# Substitutions in a minibinder against bacterial inosine-5'-monophosphate dehydrogenase

The target is bacterial inosine-5'-monophosphate dehydrogenase, possibly a single domain of it.

Target: MMCPVCGYDNLPGEEMCASCLQPLTQLDEPQPRDPLSEALMRTEVRELRPQKPITVLPTTSVRDAIRRMVEFSIGAVLVVNESGQLVGIFSERDVLMRVVGLHEQFENLPVSLFMTPNPEGVKDDHSVLFAVHKMDAGDYRHLPVVRDCKPLGVISARDILRFITNHL

Starting binder: QLLSFYSEERLEFFLFLYRFLLSEAREYLKRAKEEGDEESAKYFENAIEQINKFFSKYGQEFLAELKKSGYKFPY

In silico complex, binder last:
């Protein structure tokens, strides 16, 4: 379904344009936007240059997942099946909220027990404005970038703030 | 020079992750105690202990690897 304001071709049933956030279920006139929102609307997720995703298997231990976060200086790893399809995300928040308080030793347990399954993601041609909205609406700090069910990368609220500081 | 830059970035993230997890666990413990939520309080008491234990052990291994790479600690 094509957005009447910006022309982005949205999936059927979307409530908000993935480019400009124009409501697709209402025919109201576009709302005025502040300069930062206008800039983020014109910036695509790919312009954040998300690093290649750091992936693990569902059977990867919590210990190894945390070590990968440190090795690659990222707060989340993507969990992919043997076909390379995205099946989950395991983040520093999951470590805090689901792992480190366990009575039992957690280091050898698989990430599949604690990951967020089937995470919502964005495409690389979605606007950064849409990505910020999705993070805010879902209380996400990390958002996978996907195409054809496979991960292209991860973006975080910190990455977006860093981009704004350095380029805007 | 590049090895030192990457080692410093990884050290900074290690310290960030350790401090973030510890600080958040302490805050959740405080709230759990104030609300009388004994189950959450037990979870976060153990979390503080396990965070310190894990990062102390991993930290020793991590710092040793940085020294082998020639990274010079700022202090």
């Amino acid at each position: 379904m094509m957005c009447p304001v910006c022309g982005y071709d949205n999936l059927p049933g979307e409530e908000m344009c993935a480019s400009c956030l124009q409501p697709l279920t209402q025919l109201d006139e576009p709302q005025p936007r502040d300069p930062l929102s206008e800039a983020l609307m014109r910036t695509e997720v790919r312009e954040l240059r998300p690093q290649k995703p750091i992936t693990v298997l569902p059977t990867t231990s919590v210990r190894d997942a945390i070590r990968r976060m440190v090795e690659f200086s990222i707060g989340a790893v993507l969990v992919v099946n043997e076909s390379g399809q995205l099946v989950g995300i395991f983040s520093e928040r999951d470590v805090l909220m689901r792992v480190v308080g366990l009575h039992e030793q957690f280091e050898n347990l698989p990430v599949s027990l604690f990951m967020t399954p089937n995470p919502e993601g964005v495409k690389d041609d979605h606007s950064v404005l849409f990505a910020v909205h999705k993070m805010d609406a879902g209380d996400y700090r990390h958002l996978p970038v996907v195409r054809d069910c496979k991960p292209l990368g991860v973006i975080s609220a910190r990455d977006i703030l860093r981009f704004i500081t350095n380029h805007l | 020079q590049l090895l030192s830059f990457y080692s410093e970035e990884r050290l900074e993230f290690f310290l960030f992750l350790y401090r973030f997890l510890l600080s958040e666990a302490r805050e959740y413990l405080k709230r759990a105690k104030e609300e009388g939520d004994e189950e959450s309080a037990k979870y976060f008491e153990n979390a503080i202990e396990q965070i310190n234990k894990f990062f102390s052990k991993y930290g020793q291994e991590f710092l040793a690897e940085l020294k082998k790479s020639g990274y010079k600690f700022p202090y």

The 75-residue binder meets the target with two helices. Helix 1 lies against target M69, V70, E71, S73, I74, E92 and V95 through M97. Helix 2 reaches target L96 through L102, along with I66, R67, V70, F106 and E107.

All structures and outcomes here are computed predictions, untested by experiment. Each mutant is compared with the parent sequence, the best design up to that point.

## E61Q

Problem: What is the predicted effect of E61Q on binding?

Solution: Negative, strongly so. E61 in helix 2 forms a salt bridge with target R67, and the mutant has no reliable pose. Glutamine is similar in size but neutral, which suggests that the charge matters.

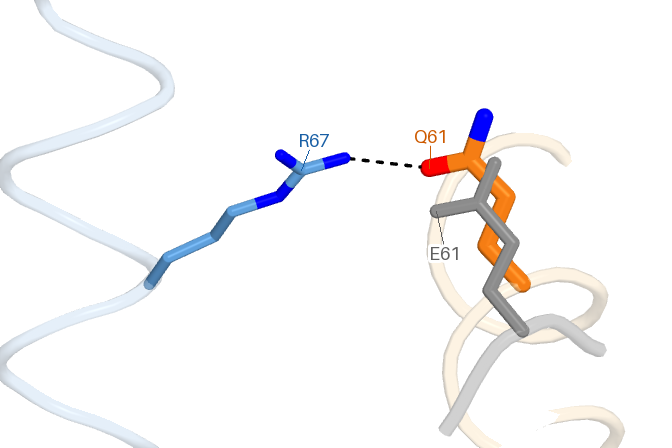
E61Q beside target R67, with the old side chain gray, the new one orange and the target blue. Dashes in these pictures mark polar contacts in a single prediction; a bond that most other predictions lack is treated as absent in the text.

## E9H/E24G/A47H

Problem: Is E9H/E24G/A47H predicted to be a poorer binder than the parent sequence?

Solution: Yes, much poorer, and its placement is uncertain. E9 and E24 in helix 1 touch target S73 and L96, while A47 in helix 2 meets target V100. Glycine may loosen the helix and histidine may crowd V100, but the effects cannot be separated.

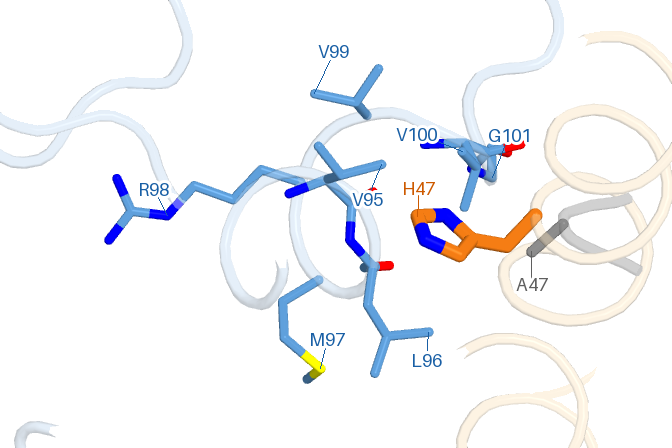
A47H, overlaid on the parent pose, near target V95 through G101.

## F20W/Y28F/Y43F

Problem: What is the computed binding verdict on F20W/Y28F/Y43F?

Solution: Unfavorable: far weaker binding, with no dependable pose. Binder F20 rests against target E92, and Y28 against target L96 and M97. Binder Y43 hydrogen-bonds to the target backbone around L96 through V99 and G101. Losing its hydroxyl is one plausible cause.

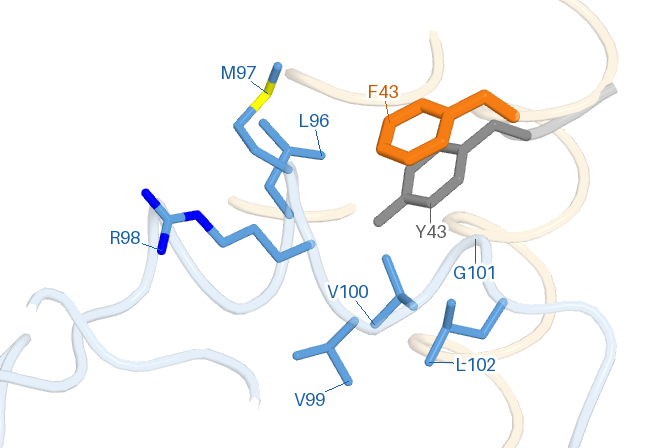
Y43F, overlaid on the parent pose, near target L96 through L102.

## F13M/E61D/F62I

Problem: Is F13M/E61D/F62I expected to improve recognition of the target?

Solution: No, predicted recognition worsens sharply and docking is unresolved. Binder F13 covers target M69, V70, S73 and I74, and F62 also meets V70. Both rings disappear, while aspartate keeps the charge at 61 but may fall short of target R67. Any of these could contribute.

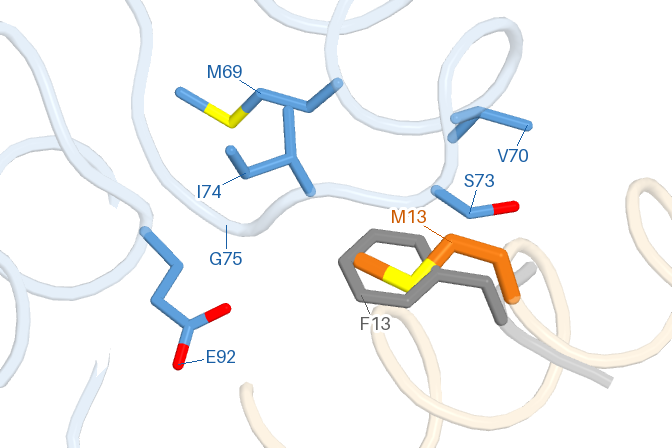
F13M near target M69, V70, S73 and I74.

## L21I

Problem: How does L21I affect predicted binding?

Solution: Very negatively. L21 in helix 1 nestles against target V95 and L96, whereas the mutant finds no clear position. Isoleucine is equally hydrophobic but branches nearer the backbone, so shape probably matters here.

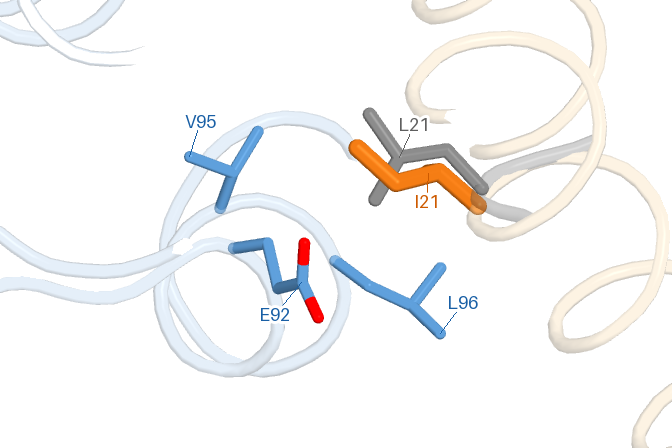
L21I near target E92, V95 and L96.

## R10H/F20W/F44Y

Problem: Does R10H/F20W/F44Y bind more poorly than the parent sequence in the prediction?

Solution: Yes, far more poorly, without a trustworthy pose. Binder R10 touches target E71, F20 meets target E92, and F44 meets target L96 and M97. The shorter histidine, larger tryptophan or added hydroxyl could each disturb the fit.

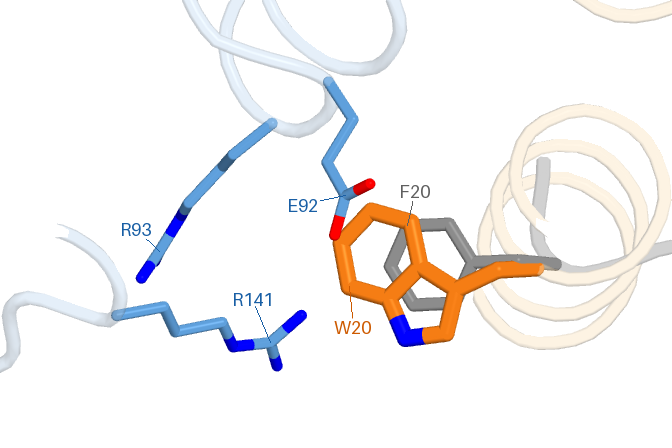
F20W, overlaid on the parent pose, near target E92, R93 and R141.

## R10H

Problem: What is the predicted verdict on R10H alone?

Solution: Unfavorable: weaker binding, with uncertain placement. Histidine is shorter than arginine and mostly neutral, so it may suit the acidic target E71 less well. The preceding mutant falls further, suggesting that F20W, F44Y or both add a cost.

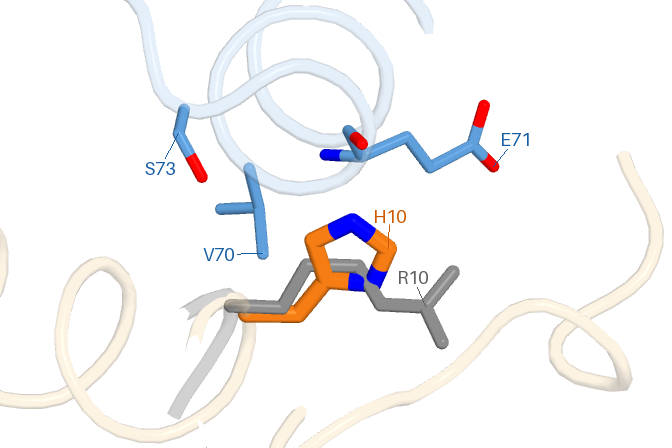
R10H near target V70, E71 and S73.

## L17I/A25V/F54Y

Problem: Does L17I/A25V/F54Y improve modelled recognition?

Solution: No, it worsens greatly and no convincing pose emerges. In helix 1, L17 grazes target I66, V70 and E92, and A25 grazes target L96. F54 in helix 2 lies against target I66, F106 and E107. Branching could strain helix 1, or the hydroxyl could fit badly; neither is tested separately.

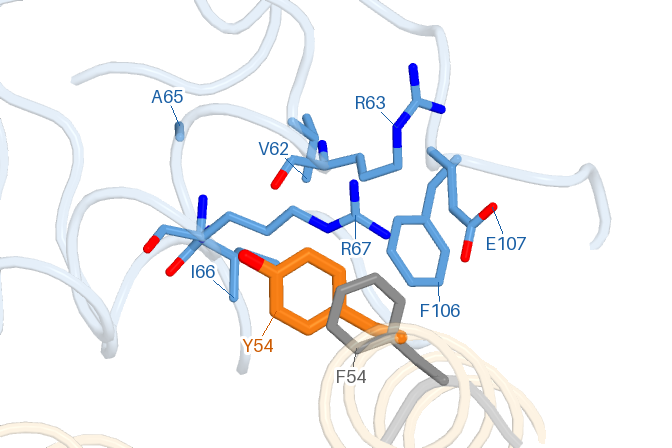
F54Y, overlaid on the parent pose, near target R63, I66, F106 and E107.

## Y43I

Problem: What is the computed effect of Y43I on binding?

Solution: Negative, by a wide margin, and the pose is undetermined. Isoleucine lacks both the hydroxyl that bonds to the target backbone and the ring that lies against target M97, R98 and G101. Hydrophobicity alone appears insufficient.

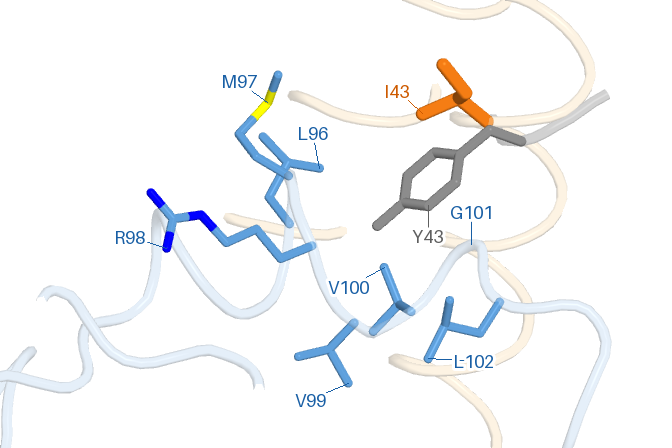
Y43I, overlaid on the parent pose, near target L96 through L102.

## Q50N

Problem: Is Q50N predicted to be a poorer binder than the parent sequence?

Solution: No, a much better one. Q50 in helix 2 only brushes target V100 and F106. N50 hydrogen-bonds to the backbone of target V100 and L102 and settles against F106. The shorter side chain seems to position its amide better. This mutant becomes the parent sequence.

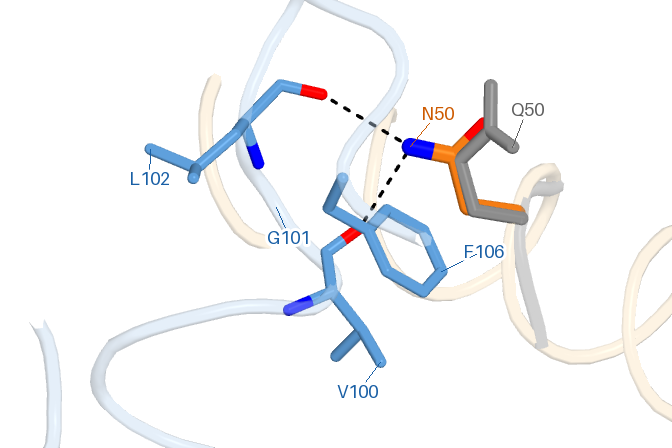
Q50N near target V100, G101, L102 and F106.

## I51M

Problem: What is the modelled binding verdict on I51M?

Solution: Unfavorable: far weaker binding. Both side chains at this helix 2 position touch target V100. Elsewhere, binder L17 gains contact with target E92, and L21 loses target V95. Flexible methionine may shift the fit, though these contacts hardly explain so large a loss.

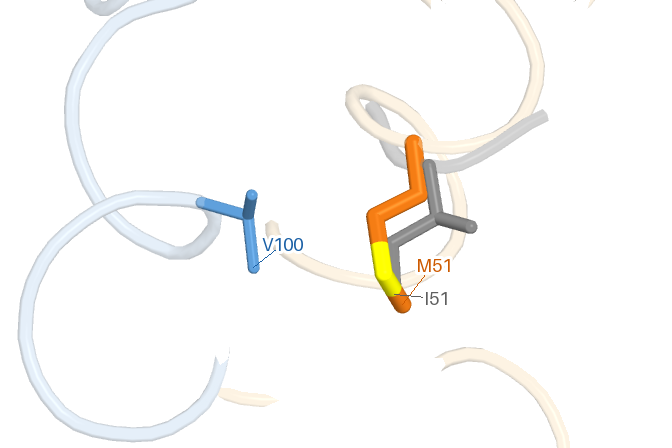
I51M beside target V100.

## F13Y/E24A/Y43H

Problem: Is F13Y/E24A/Y43H expected to improve recognition?

Solution: No, predicted recognition drops steeply, with no settled pose. Position 13 adds a hydroxyl near target M69 and V70, position 24 shrinks beside target L96, and histidine at 43 may not reach the target backbone. Their individual effects are unknown.

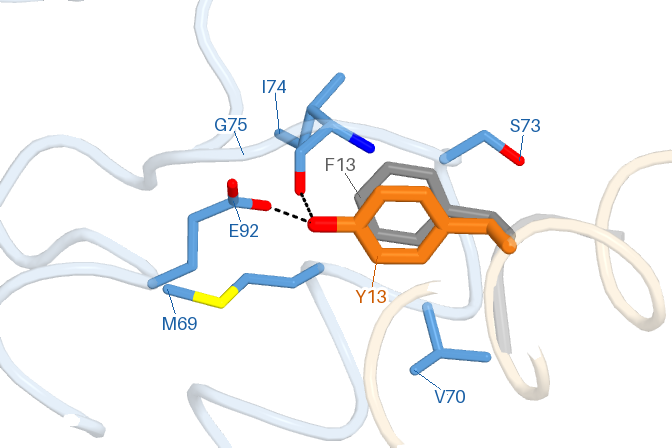
F13Y near target M69, V70, S73 and I74.

## N46R/K53R/F62L

Problem: How does N46R/K53R/F62L affect predicted binding?

Solution: Positively. All three lie in helix 2. In the parent sequence, N46 simply touches target G101; R46 also hydrogen-bonds to its backbone. R53 skims target E104, where K53 has no lasting contact. Neither F62 nor L62 steadily engages the target, while binder F55 gains contact with target I66. No substitution can be credited alone, and all three enter the parent sequence.

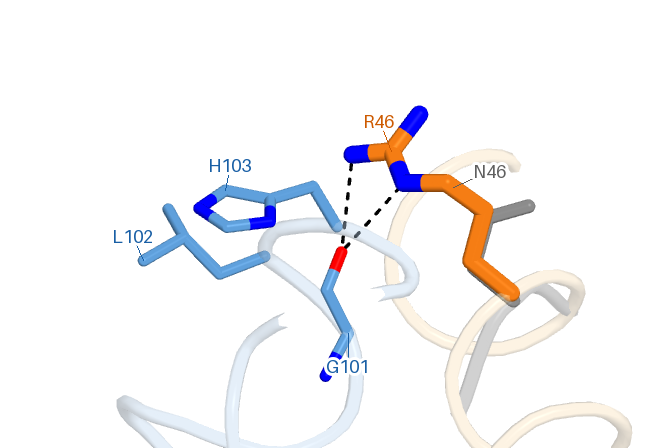
N46R near target G101, L102 and H103.

## Y43F/R46Q/N50D

Problem: Is Y43F/R46Q/N50D a poorer binder than the parent sequence, as modelled?

Solution: Yes, far poorer, and it cannot be placed reliably. Binder Y43, R46 and N50 all hydrogen-bond to the target backbone between L96 and H103. Phenylalanine and charged aspartate lack side-chain donors, and glutamine is shorter than arginine, so this network may unravel.

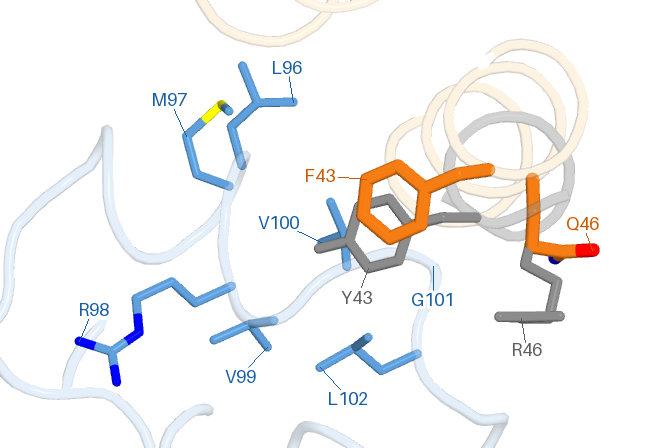
Y43F and R46Q near target L96 through L102.

## Y43R

Problem: What is the predicted verdict on Y43R?

Solution: Unfavorable: weaker binding. R43 hydrogen-bonds to the backbone of target M97 and touches G101 and L102, but loses tyrosine's other bonds. Binder R46 gains a salt bridge with target E104, and L17 gains target E92, while L21 loses target V95. Arginine apparently replaces the ring and hydroxyl only in part.

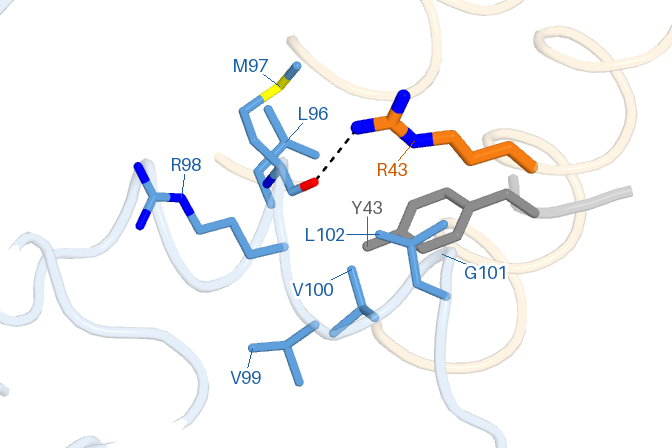
Y43R near target L96 through L102.

## F14S/L17M/Y43R

Problem: Does F14S/L17M/Y43R improve computed recognition?

Solution: No, it worsens greatly and the pose becomes uncertain. In helix 1, F14 lightly touches target V70, and L17 target I66, V70 and E92. The drop exceeds that of Y43R alone, so F14S or L17M probably adds harm, perhaps by disturbing hydrophobic packing.

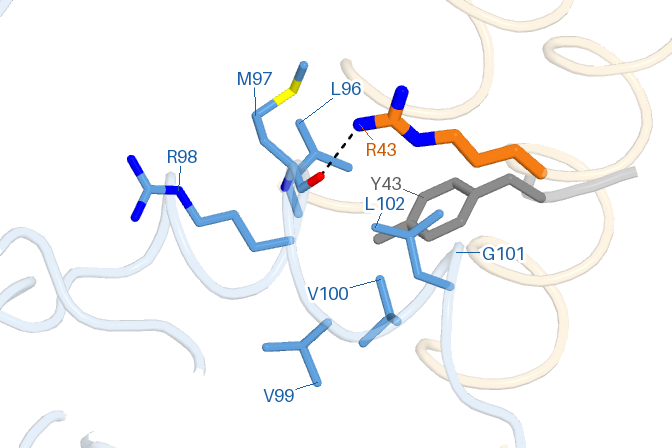
Y43R, within F14S/L17M/Y43R, near target L96 through L102.

## The final design

The best design carries N46R/Q50N/K53R/F62L. It is predicted to bind far better than the start, with a confidently modelled interface.

Final binder: QLLSFYSEERLEFFLFLYRFLLSEAREYLKRAKEEGDEESAKYFERAIENINRFFSKYGQELLAELKKSGYKFPY

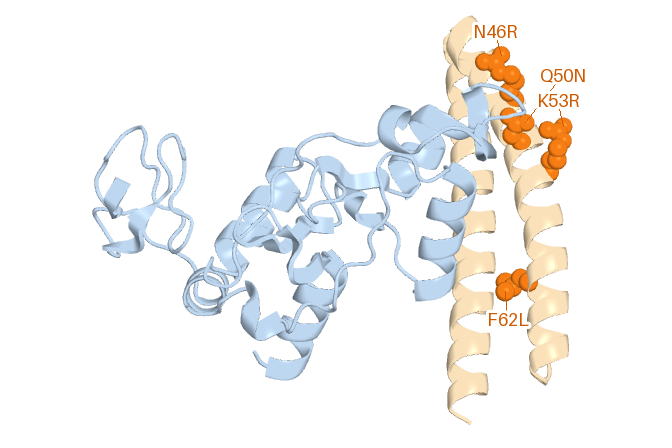
The final complex, with the target pale blue, the binder pale orange and the substituted side chains as orange spheres.

## What this target wants

The predictions favor hydrogen bonding to the target backbone from L96 to H103, through tyrosine at binder position 43 and asparagine at 50. Arginine at 46 joins in, though its benefit is never isolated.

They also favor binder L21 against target V95 and L96, I51 against target V100, E61 opposite target R67, and R10 beside target E71. Binder F13, F20, Y28, F44 and F54 supply aromatic contacts that seem worth keeping, although they change only in combinations.

The predictions argue against neutralizing position 61, putting histidine at 10 or replacing Y43. Even the conservative L21I and I51M carry large predicted costs, so hydrophobic side chains appear to need the right shape as well.